Refining a nanobody against RusA

The target is the crossover junction endodeoxyribonuclease RusA, an enzyme that resolves Holliday junctions in DNA. Every structure here is a model, and every verdict on binding is a prediction drawn from the modelled interface, not a measurement.

Target sequence: MSDMSFFIPMKIPSKTFQAKKITTKNGKAILYKSKELQDIETDFISRLSKHKPAEPLIGAIGLSLSWIYEKDHIHKGQYYKTTKPDLDNLGKLFKDCMTICGFWKDDSQIVQTTEQKIYGDFEGVYVSYMRLESNQ

Starting nanobody: QVQLQESGGGLVQAGGSLRLSCKASGITFKPFEMTWYRQAPGKERELVALIFLAGYKITVDSVKGRFTISRDNVQNTVYLEMNNLKPEDTAVYYCNARFLEPFGEYWGQGTQVTVSS

Structure prediction before any mutation:
């Protein structure tokens, strides 16, 4: 059973969550990805691809994401980051990218997550995931 | 069942050292995160240091450079090396572990550290 954990050093995007944009075509609203979003997805996929399992995991997946920001001038002993970006926006995009990379076949397989934004010495995201043993 | 047992606490003079240990037993899968907290009398419990399964560590500023967290994934034990101890480090130190399976957060009973001046 693989306990897959790894740290991706990276600058965490501050604007990844200006999601799809709306335009009108033939009188209908259409969602499309901005260039900014596409660039962020490409960067996430590039950083994730070397950590993917040999085969996509099947079954129920548990996932932990820890977004780690460098401690900065705001002082001080604050452990949790309580400012933008929003945690759910970070997590949604990253999970989509993990799915594209082949960690699993469909992100609907993710049945349990725990996610946090915290301060540490090196900026990046710490990932831990496993196939949950929920037989039958 | 998941059980966490701390050891290594005691009475020590200011400037001294202690090494705390926390052994996890009753586990099938390793915790993705193990953390030391402490609680001084009349104060809220506070995080001291944590370590992720693959070794990434975070240590709070008040003990940085003096305390070092480490883990042994074979023995399922987390350590806190405490050097240059100060009276303000006096507290009950608690071990915490977070798992994806069985999902949740688990606590030890704590070990007392008392630093005399």
């Amino acid at each position: 059973m693989s306990d897959m954990s790894f740290f991706i050093p990276m600058k965490i995007p501050s604007k990844t969550f200006q999601a799809k944009k709306i335009t009108t075509k033939n009188g209908k609203a259409i969602l499309y990805k901005s260039k900014e979003l596409q660039d962020i997805e490409t960067d996430f996929i590039s950083r994730l691809s070397k950590h993917k399992p040999a085969e996509p995991l099947i079954g129920a997946i548990g996932l932990s994401l820890s977004w780690i920001y460098e401690k900065d001038h705001i002082h001080k002993g604050q452990y949790y980051k309580t400012t933008k970006p929003d945690l759910d926006n970070l997590g949604k995009l990253f999970k989509d990218c993990m799915t594209i990379c082949g960690f699993w076949k469909d992100d609907s397989q993710i049945v349990q997550t725990t996610e946090q934004k915290i301060y540490g010495d090196f900026e990046g995201v710490y990932v831990s995931y496993m196939r949950l043993e929920s037989n039958q | 069942q998941v059980q966490l047992q701390e050891s290594g606490g005691g009475l020590v003079q200011a400037g001294g050292s202690l090494r705390l240990s926390c052994k996890a037993s009753g586990i099938t899968f390793k915790p993705f995160e193990m953390t030391w907290y402490r609680q001084a009398p009349g104060k809220e419990r506070e995080l001291v240091a944590l370590i992720f399964l693959a070794g990434y560590k975070i240590t709070v500023d008040s003990v940085k450079g003096r305390f070092t967290i480490s883990r042994d994934n074979v023995q399922n034990t987390v350590y806190l090396e405490m050097n240059n101890l100060k009276p303000e480090d006096t507290a009950v130190y608690y071990c915490n572990a977070r798992f994806l399976e069985p999902f949740g957060e688990y606590w030890g009973q704590g070990t007392q550290v008392t630093v005399s001046s």

Residues are numbered sequentially along each chain, not by an antibody scheme.

The starting design lies across the target's strands and the loops beside them. In CDR1, F29 rests against target M130 and E133, and F32 against S64, T114 and S128. CDR2 covers the area around target S5 and Y126 and extends toward Y79. CDR3 reaches target Q112, T114 and the stretch around M130. Framework residues D61 and K64 form salt bridges with target K71 and D121. Each step is made on, and compared with, the parent sequence, meaning the best design so far.

1. Changing L to Y at position 50, in CDR2, gives a design that ranks far lower. L50 sits against target Y79, whereas the variant has no reliable pose to inspect. A tyrosine may be too bulky or polar for this spot, so leucine stays.

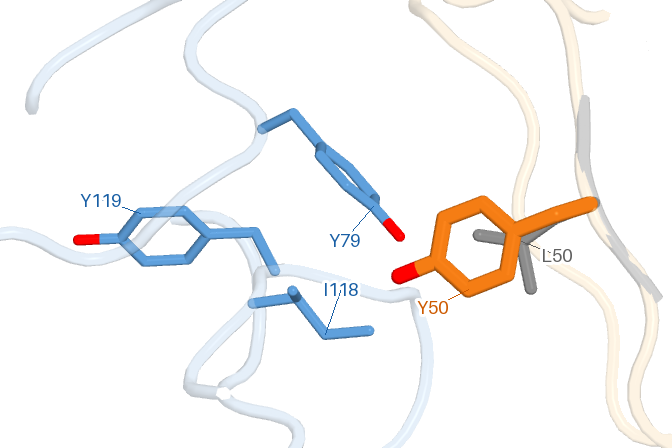
L to Y at position 50, overlaid on the parent's pose near target Y79, I118 and Y119, with the old side chain gray, the new one orange and target residues blue. Each close-up shows one of several predicted models, with close polar atoms joined by dashes; the text counts only contacts that most of the models share.

2. With L to N at position 53, also in CDR2, the rank is about the same. Leucine leans on target S5 and hydrogen bonds through its backbone to Y126. Asparagine instead hydrogen bonds to target D3, S5 and Y126, while the binder's F32 loses touch with S128. Gains and losses may cancel, and the parent sequence is kept.

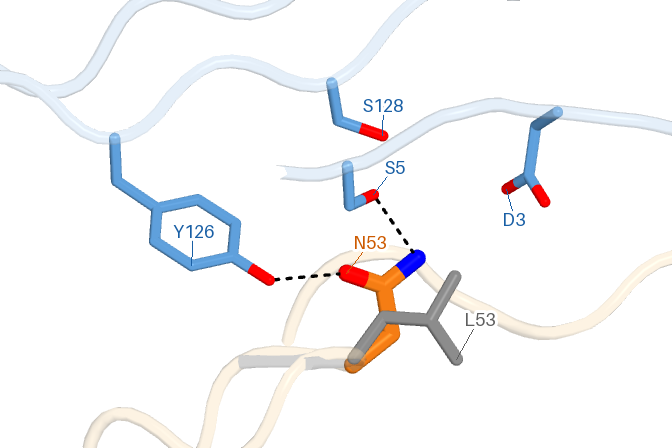
L to N at position 53, with target D3, S5, Y126 and S128.

3. After F to W at position 103, in CDR3, the design is expected to be a much weaker binder. F103 lies on target Q112 and T114. The tryptophan variant cannot be placed with confidence, perhaps because the larger ring does not fit this strand surface, and it is dropped.

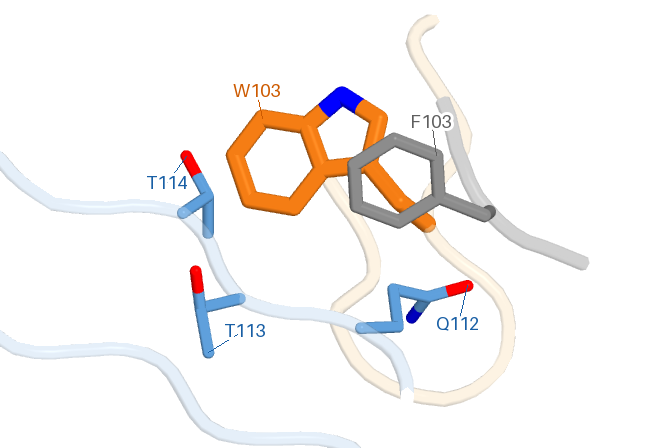
F to W at position 103, overlaid on the parent's pose near target Q112, T113 and T114.

4. F to D at position 52, in CDR2, ranks far lower. The phenylalanine ring covers target S66 and Y126, and with aspartate no trustworthy pose emerges. Removing that cover and putting a charge in its place is a likely cause. F52 remains.

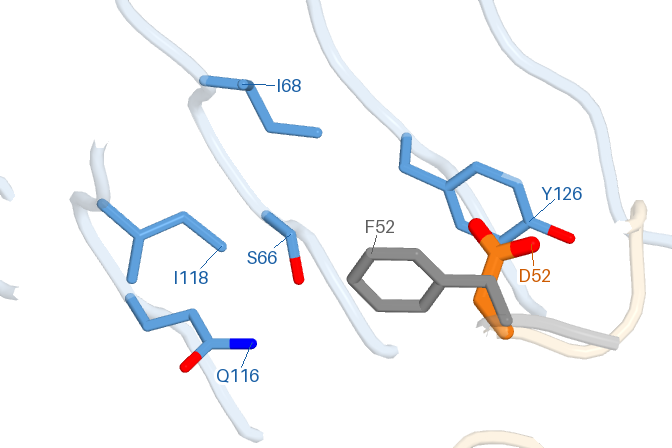
F to D at position 52, overlaid on the parent's pose near target S66, Q116 and Y126.

5. The change from I to V at position 58, in CDR2, is expected to make a much weaker binder. I58 nestles against target Y79, I118 and G120. Valine is only one carbon smaller, yet the pose becomes uncertain. A snug fit may matter, though the contacts do not explain so large a fall. Isoleucine is retained.

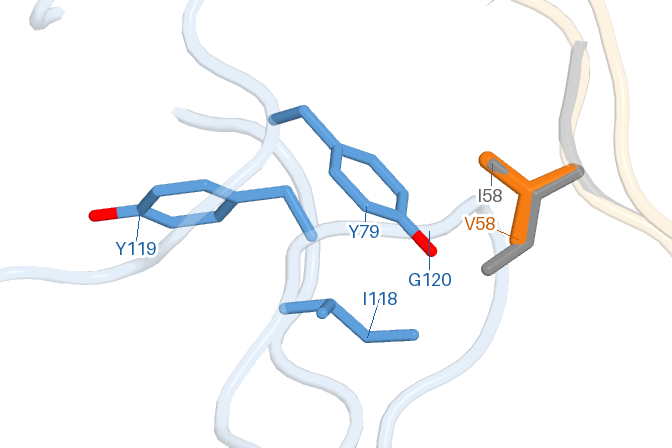
I to V at position 58, overlaid on the parent's pose near target Y79, I118 and G120.

6. L to D at position 53 ranks higher. Aspartate replaces leucine's nonpolar contact with hydrogen bonds to target S5 and Y126, whose hydroxyl groups are natural partners for a carboxylate. Unlike asparagine in step 2, it also preserves the backbone bond to Y126 and the contact between the binder's F32 and S128, which may explain the difference. The design with D53 becomes the parent sequence.

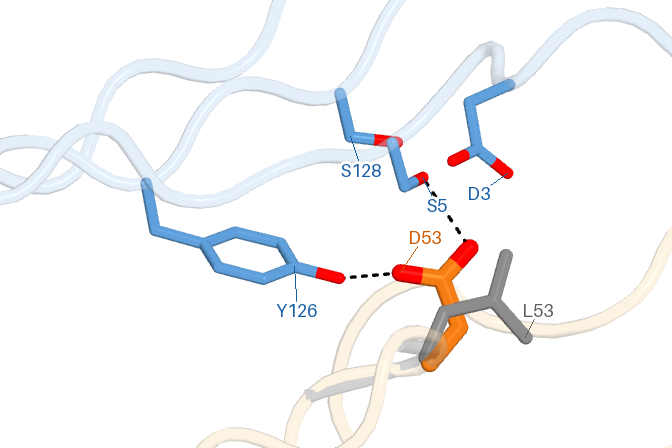
L to D at position 53, with target D3, S5, Y126 and S128.

7. With F to T at position 103, a weaker binder is expected. The nanobody adopts a different pose, in which threonine touches target Y80 and hydrogen bonds to Y80 and Q116, away from the old contacts with Q112 and T114. Since both a larger and a smaller residue fare worse, phenylalanine seems well sized to hold the original placement, and it stays.

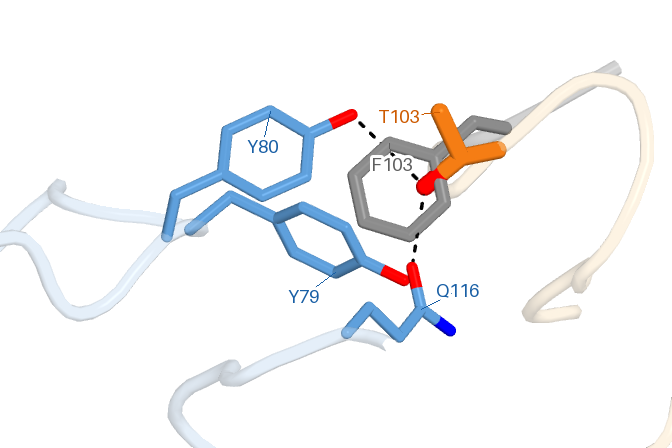
F to T at position 103, with the parent overlaid on the variant's pose near target Y79, Y80 and Q116.

8. Changing Y to Q at position 56, in CDR2, lowers the rank. Y56 sits among target F7, I68, F122 and Y126 and hydrogen bonds to the backbone of F122. In the variant the nanobody shifts, and glutamine only grazes target T114. A flexible amide is probably a poor substitute for a ring in this hydrophobic cluster, and the change is discarded.

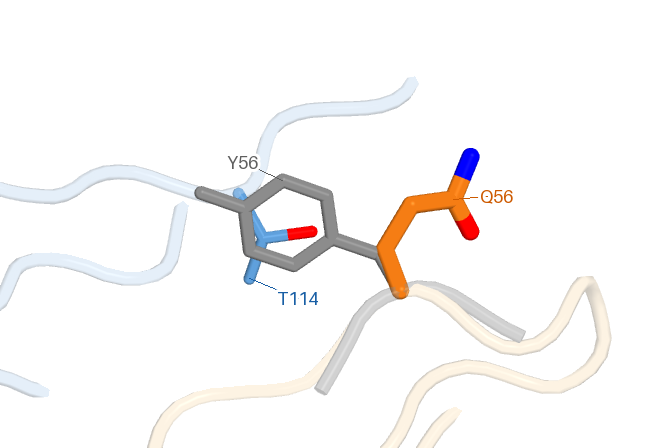
Y to Q at position 56, with the parent overlaid on the variant's pose near target T114.

9. Y to W at position 56 ranks far lower. The pose again differs, and tryptophan finds no lasting contact with the target. Being aromatic is apparently not enough: the site seems to need tyrosine's shape, its hydroxyl or both. Y56 is kept.

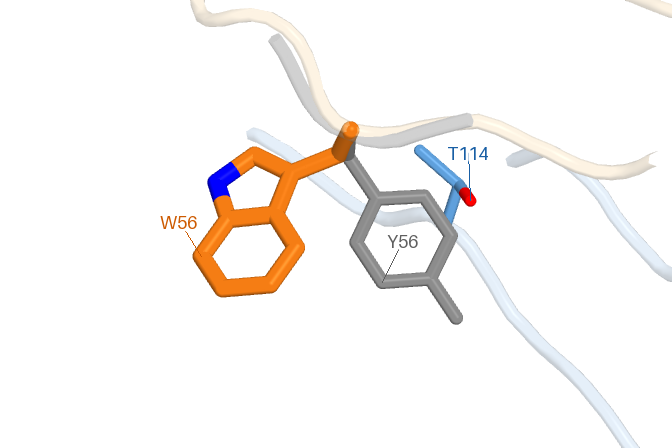
Y to W at position 56, with the parent overlaid on the variant's pose near target T114.

10. D to W at position 53 is expected to give a weaker binder. Tryptophan merely brushes target Y126, and the hydrogen bonds to S5 and Y126 are gone. Its bulk seems to buy little at this polar spot, so D53 stays.

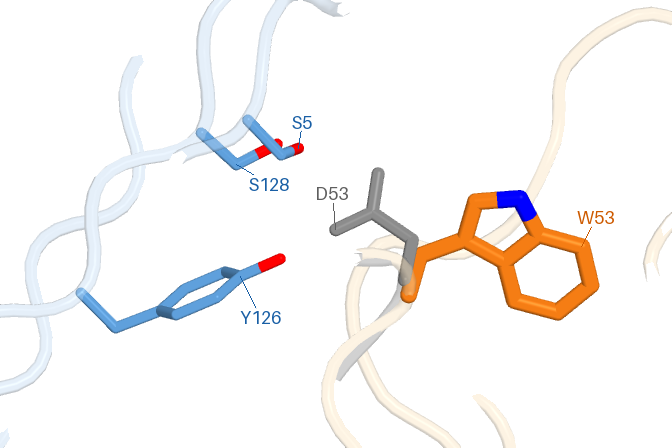
D to W at position 53, with target S5, Y126 and S128.

11. E to Y at position 101, in CDR3, leaves the rank essentially level. Glutamate lies along target M130, L132 and E133 and hydrogen bonds to the backbone of E133 and S134. Tyrosine still meets M130 and L132 and bonds to E133, but the binder's F29 loses its contact with E133. This looks like an even trade, and E101 remains.

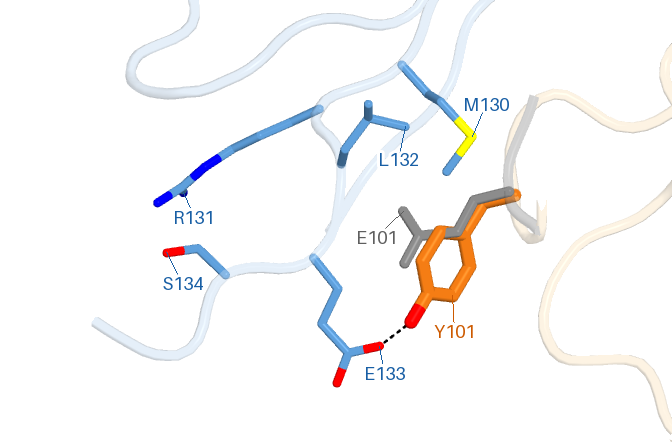
E to Y at position 101, with target M130, L132, E133 and S134.

12. F to Y at position 52, together with A to V at position 54, is expected to yield a stronger binder. Y52 keeps the ring against target S66 and Y126 and adds hydrogen bonds to S66 and Q116. V54, also in CDR2, still touches target S5 and Y126 and now reaches F6, although alanine's backbone bond to Y126 is lost. Elsewhere in the binder, F32 trades target S128 for Y126, L50 picks up contact with Y79, and Y56 loses contact with Y126. The added hydroxyl and the fuller packing could each help, but neither is tested alone. Both changes enter the parent sequence.

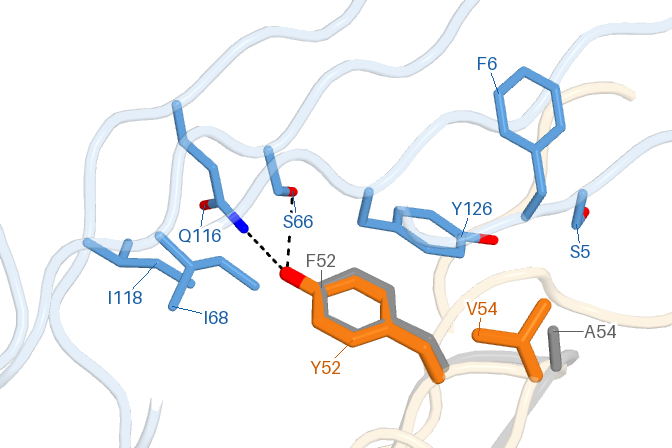
F to Y at position 52 and A to V at position 54, with target S5, F6, S66, Q116 and Y126.

13. Combining D to Y at position 53 with E to Y at position 101 ranks far lower. No dependable pose remains to compare with the bonds from D53 to target S5 and Y126, or the hold of E101 near M130. Steps 10 and 11 cast suspicion on the ring at position 53, but this pair cannot settle the cause. Neither change is kept.

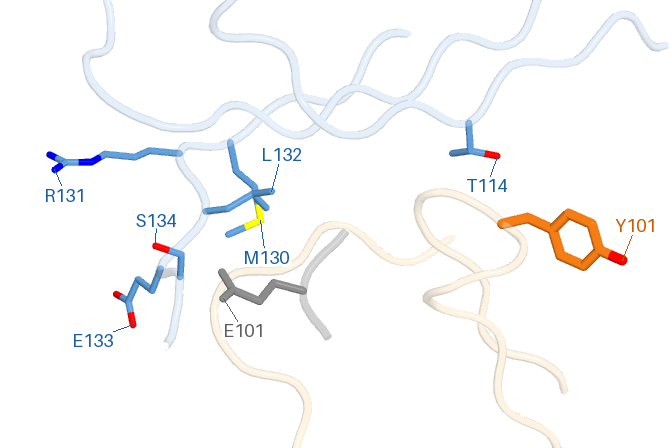
E to Y at position 101, overlaid on the parent's pose near target M130, L132 and E133.

14. For F to Y at position 29, in CDR1, the expected binding is about unchanged. Tyrosine keeps the contacts with target M130 and E133 and adds a hydrogen bond to E133, but no longer touches M1. The binder's Y56 also gains a bond to the backbone of target D121. The new bonds bring no clear benefit, and F29 stays.

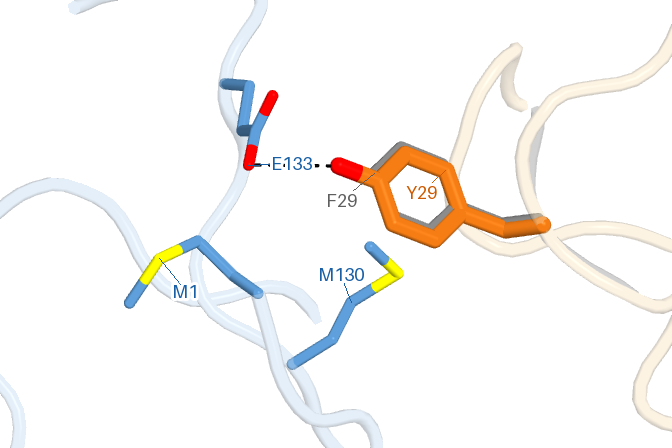
F to Y at position 29, with target M1, M130 and E133.

15. R to L at position 98, in CDR3, is expected to produce a much weaker binder. R98 hydrogen bonds to target T114, which a leucine side chain cannot do, and the variant's placement is unresolved. Arginine's reach or charge may matter as well as that bond. It is retained.

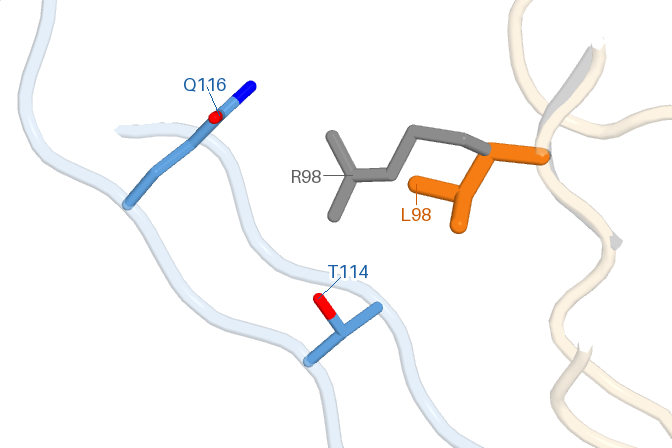
R to L at position 98, overlaid on the parent's pose near target T114 and Q116.

16. L to Y at position 100, in CDR3, ranks lower. Tyrosine occupies leucine's site against target G62, L63, S128, Y129 and M130 and adds hydrogen bonds to S64 and S128, but the backbone bond to Q112 disappears. In the binder, R98 now touches target T114 without bonding to it, F103 leaves T114, and F32 leaves Y126, although I58 gains contact with Y79. The larger ring seems to unsettle its neighbours by more than its own bonds repay, so L100 stays.

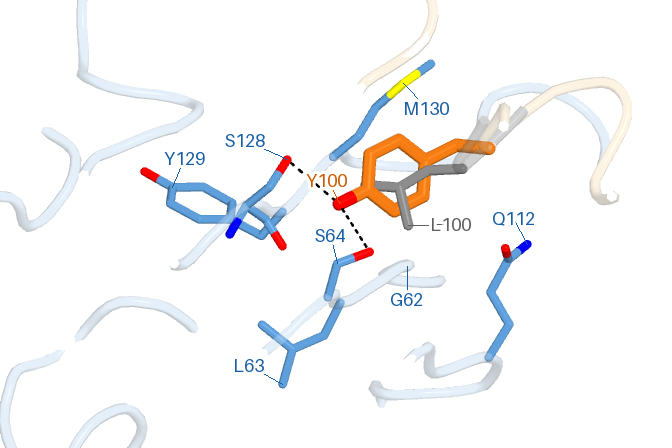
L to Y at position 100, with target G62, S64, Q112, S128 and M130.

17. D to N at position 53, paired with Y to R at position 56, ranks far lower. In the parent sequence, D53 bonds to target S5 and Y126, and Y56 sits against F7, I68 and F122. The variant gives no credible pose. Earlier steps suggest that losing Y56 is the greater cost, though the effects cannot be separated. Both changes are dropped.

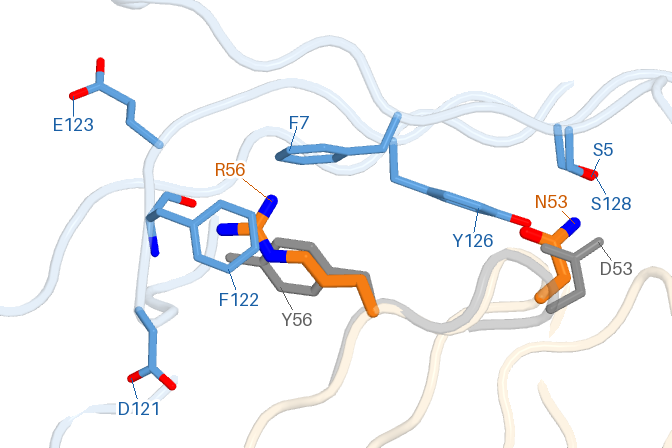
D to N at position 53 and Y to R at position 56, overlaid on the parent's pose near target S5, F7, F122 and Y126.

The best design is the one from step 12, carrying Y52, D53 and V54. It ranks far higher than the start, and its interface is predicted with confidence.

Final nanobody: QVQLQESGGGLVQAGGSLRLSCKASGITFKPFEMTWYRQAPGKERELVALIYDVGYKITVDSVKGRFTISRDNVQNTVYLEMNNLKPEDTAVYYCNARFLEPFGEYWGQGTQVTVSS

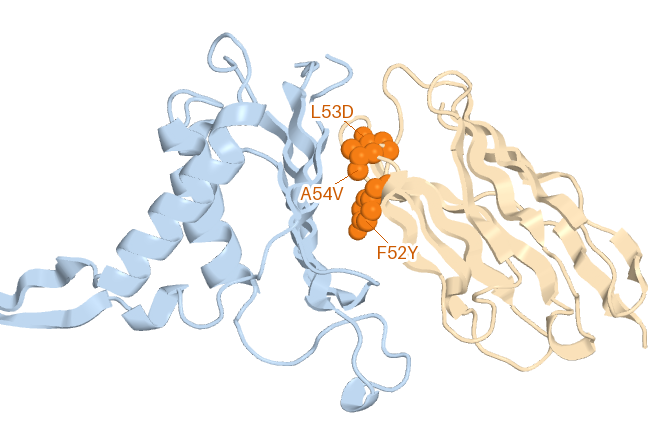
The whole final complex, with the target pale blue, the binder pale orange and side chains that differ from the start as orange spheres.

The predictions favor a CDR2 fitted closely around target Y126. At position 53 they prefer aspartate, a short hydrogen bond acceptor for target S5 and Y126. Beside it they favor, as a pair, tyrosine at 52 bonding to target S66 and Q116 and valine at 54 reaching F6. Position 56 does best as tyrosine against target F7, I68 and F122, while L50 and I58 supply aliphatic packing on Y79 and I118, respectively.

In CDR3, the predictions favor R98 bonding to target T114, a compact leucine at 100 near M130, and phenylalanine at 103 over Q112 and T114. Positions 29 and 101 are more forgiving, each accepting tyrosine without gain. The ring of F32 and the framework salt bridges persist in the final model but are never varied.

The changes to avoid, on these predictions, are larger rings at 50, 53, 56, 100 and 103, loss of the ring at 52, 56 or 103, and shorter aliphatic residues at 58 or 98. An extra hydrogen bond appears to pay only when the surrounding fit is largely preserved.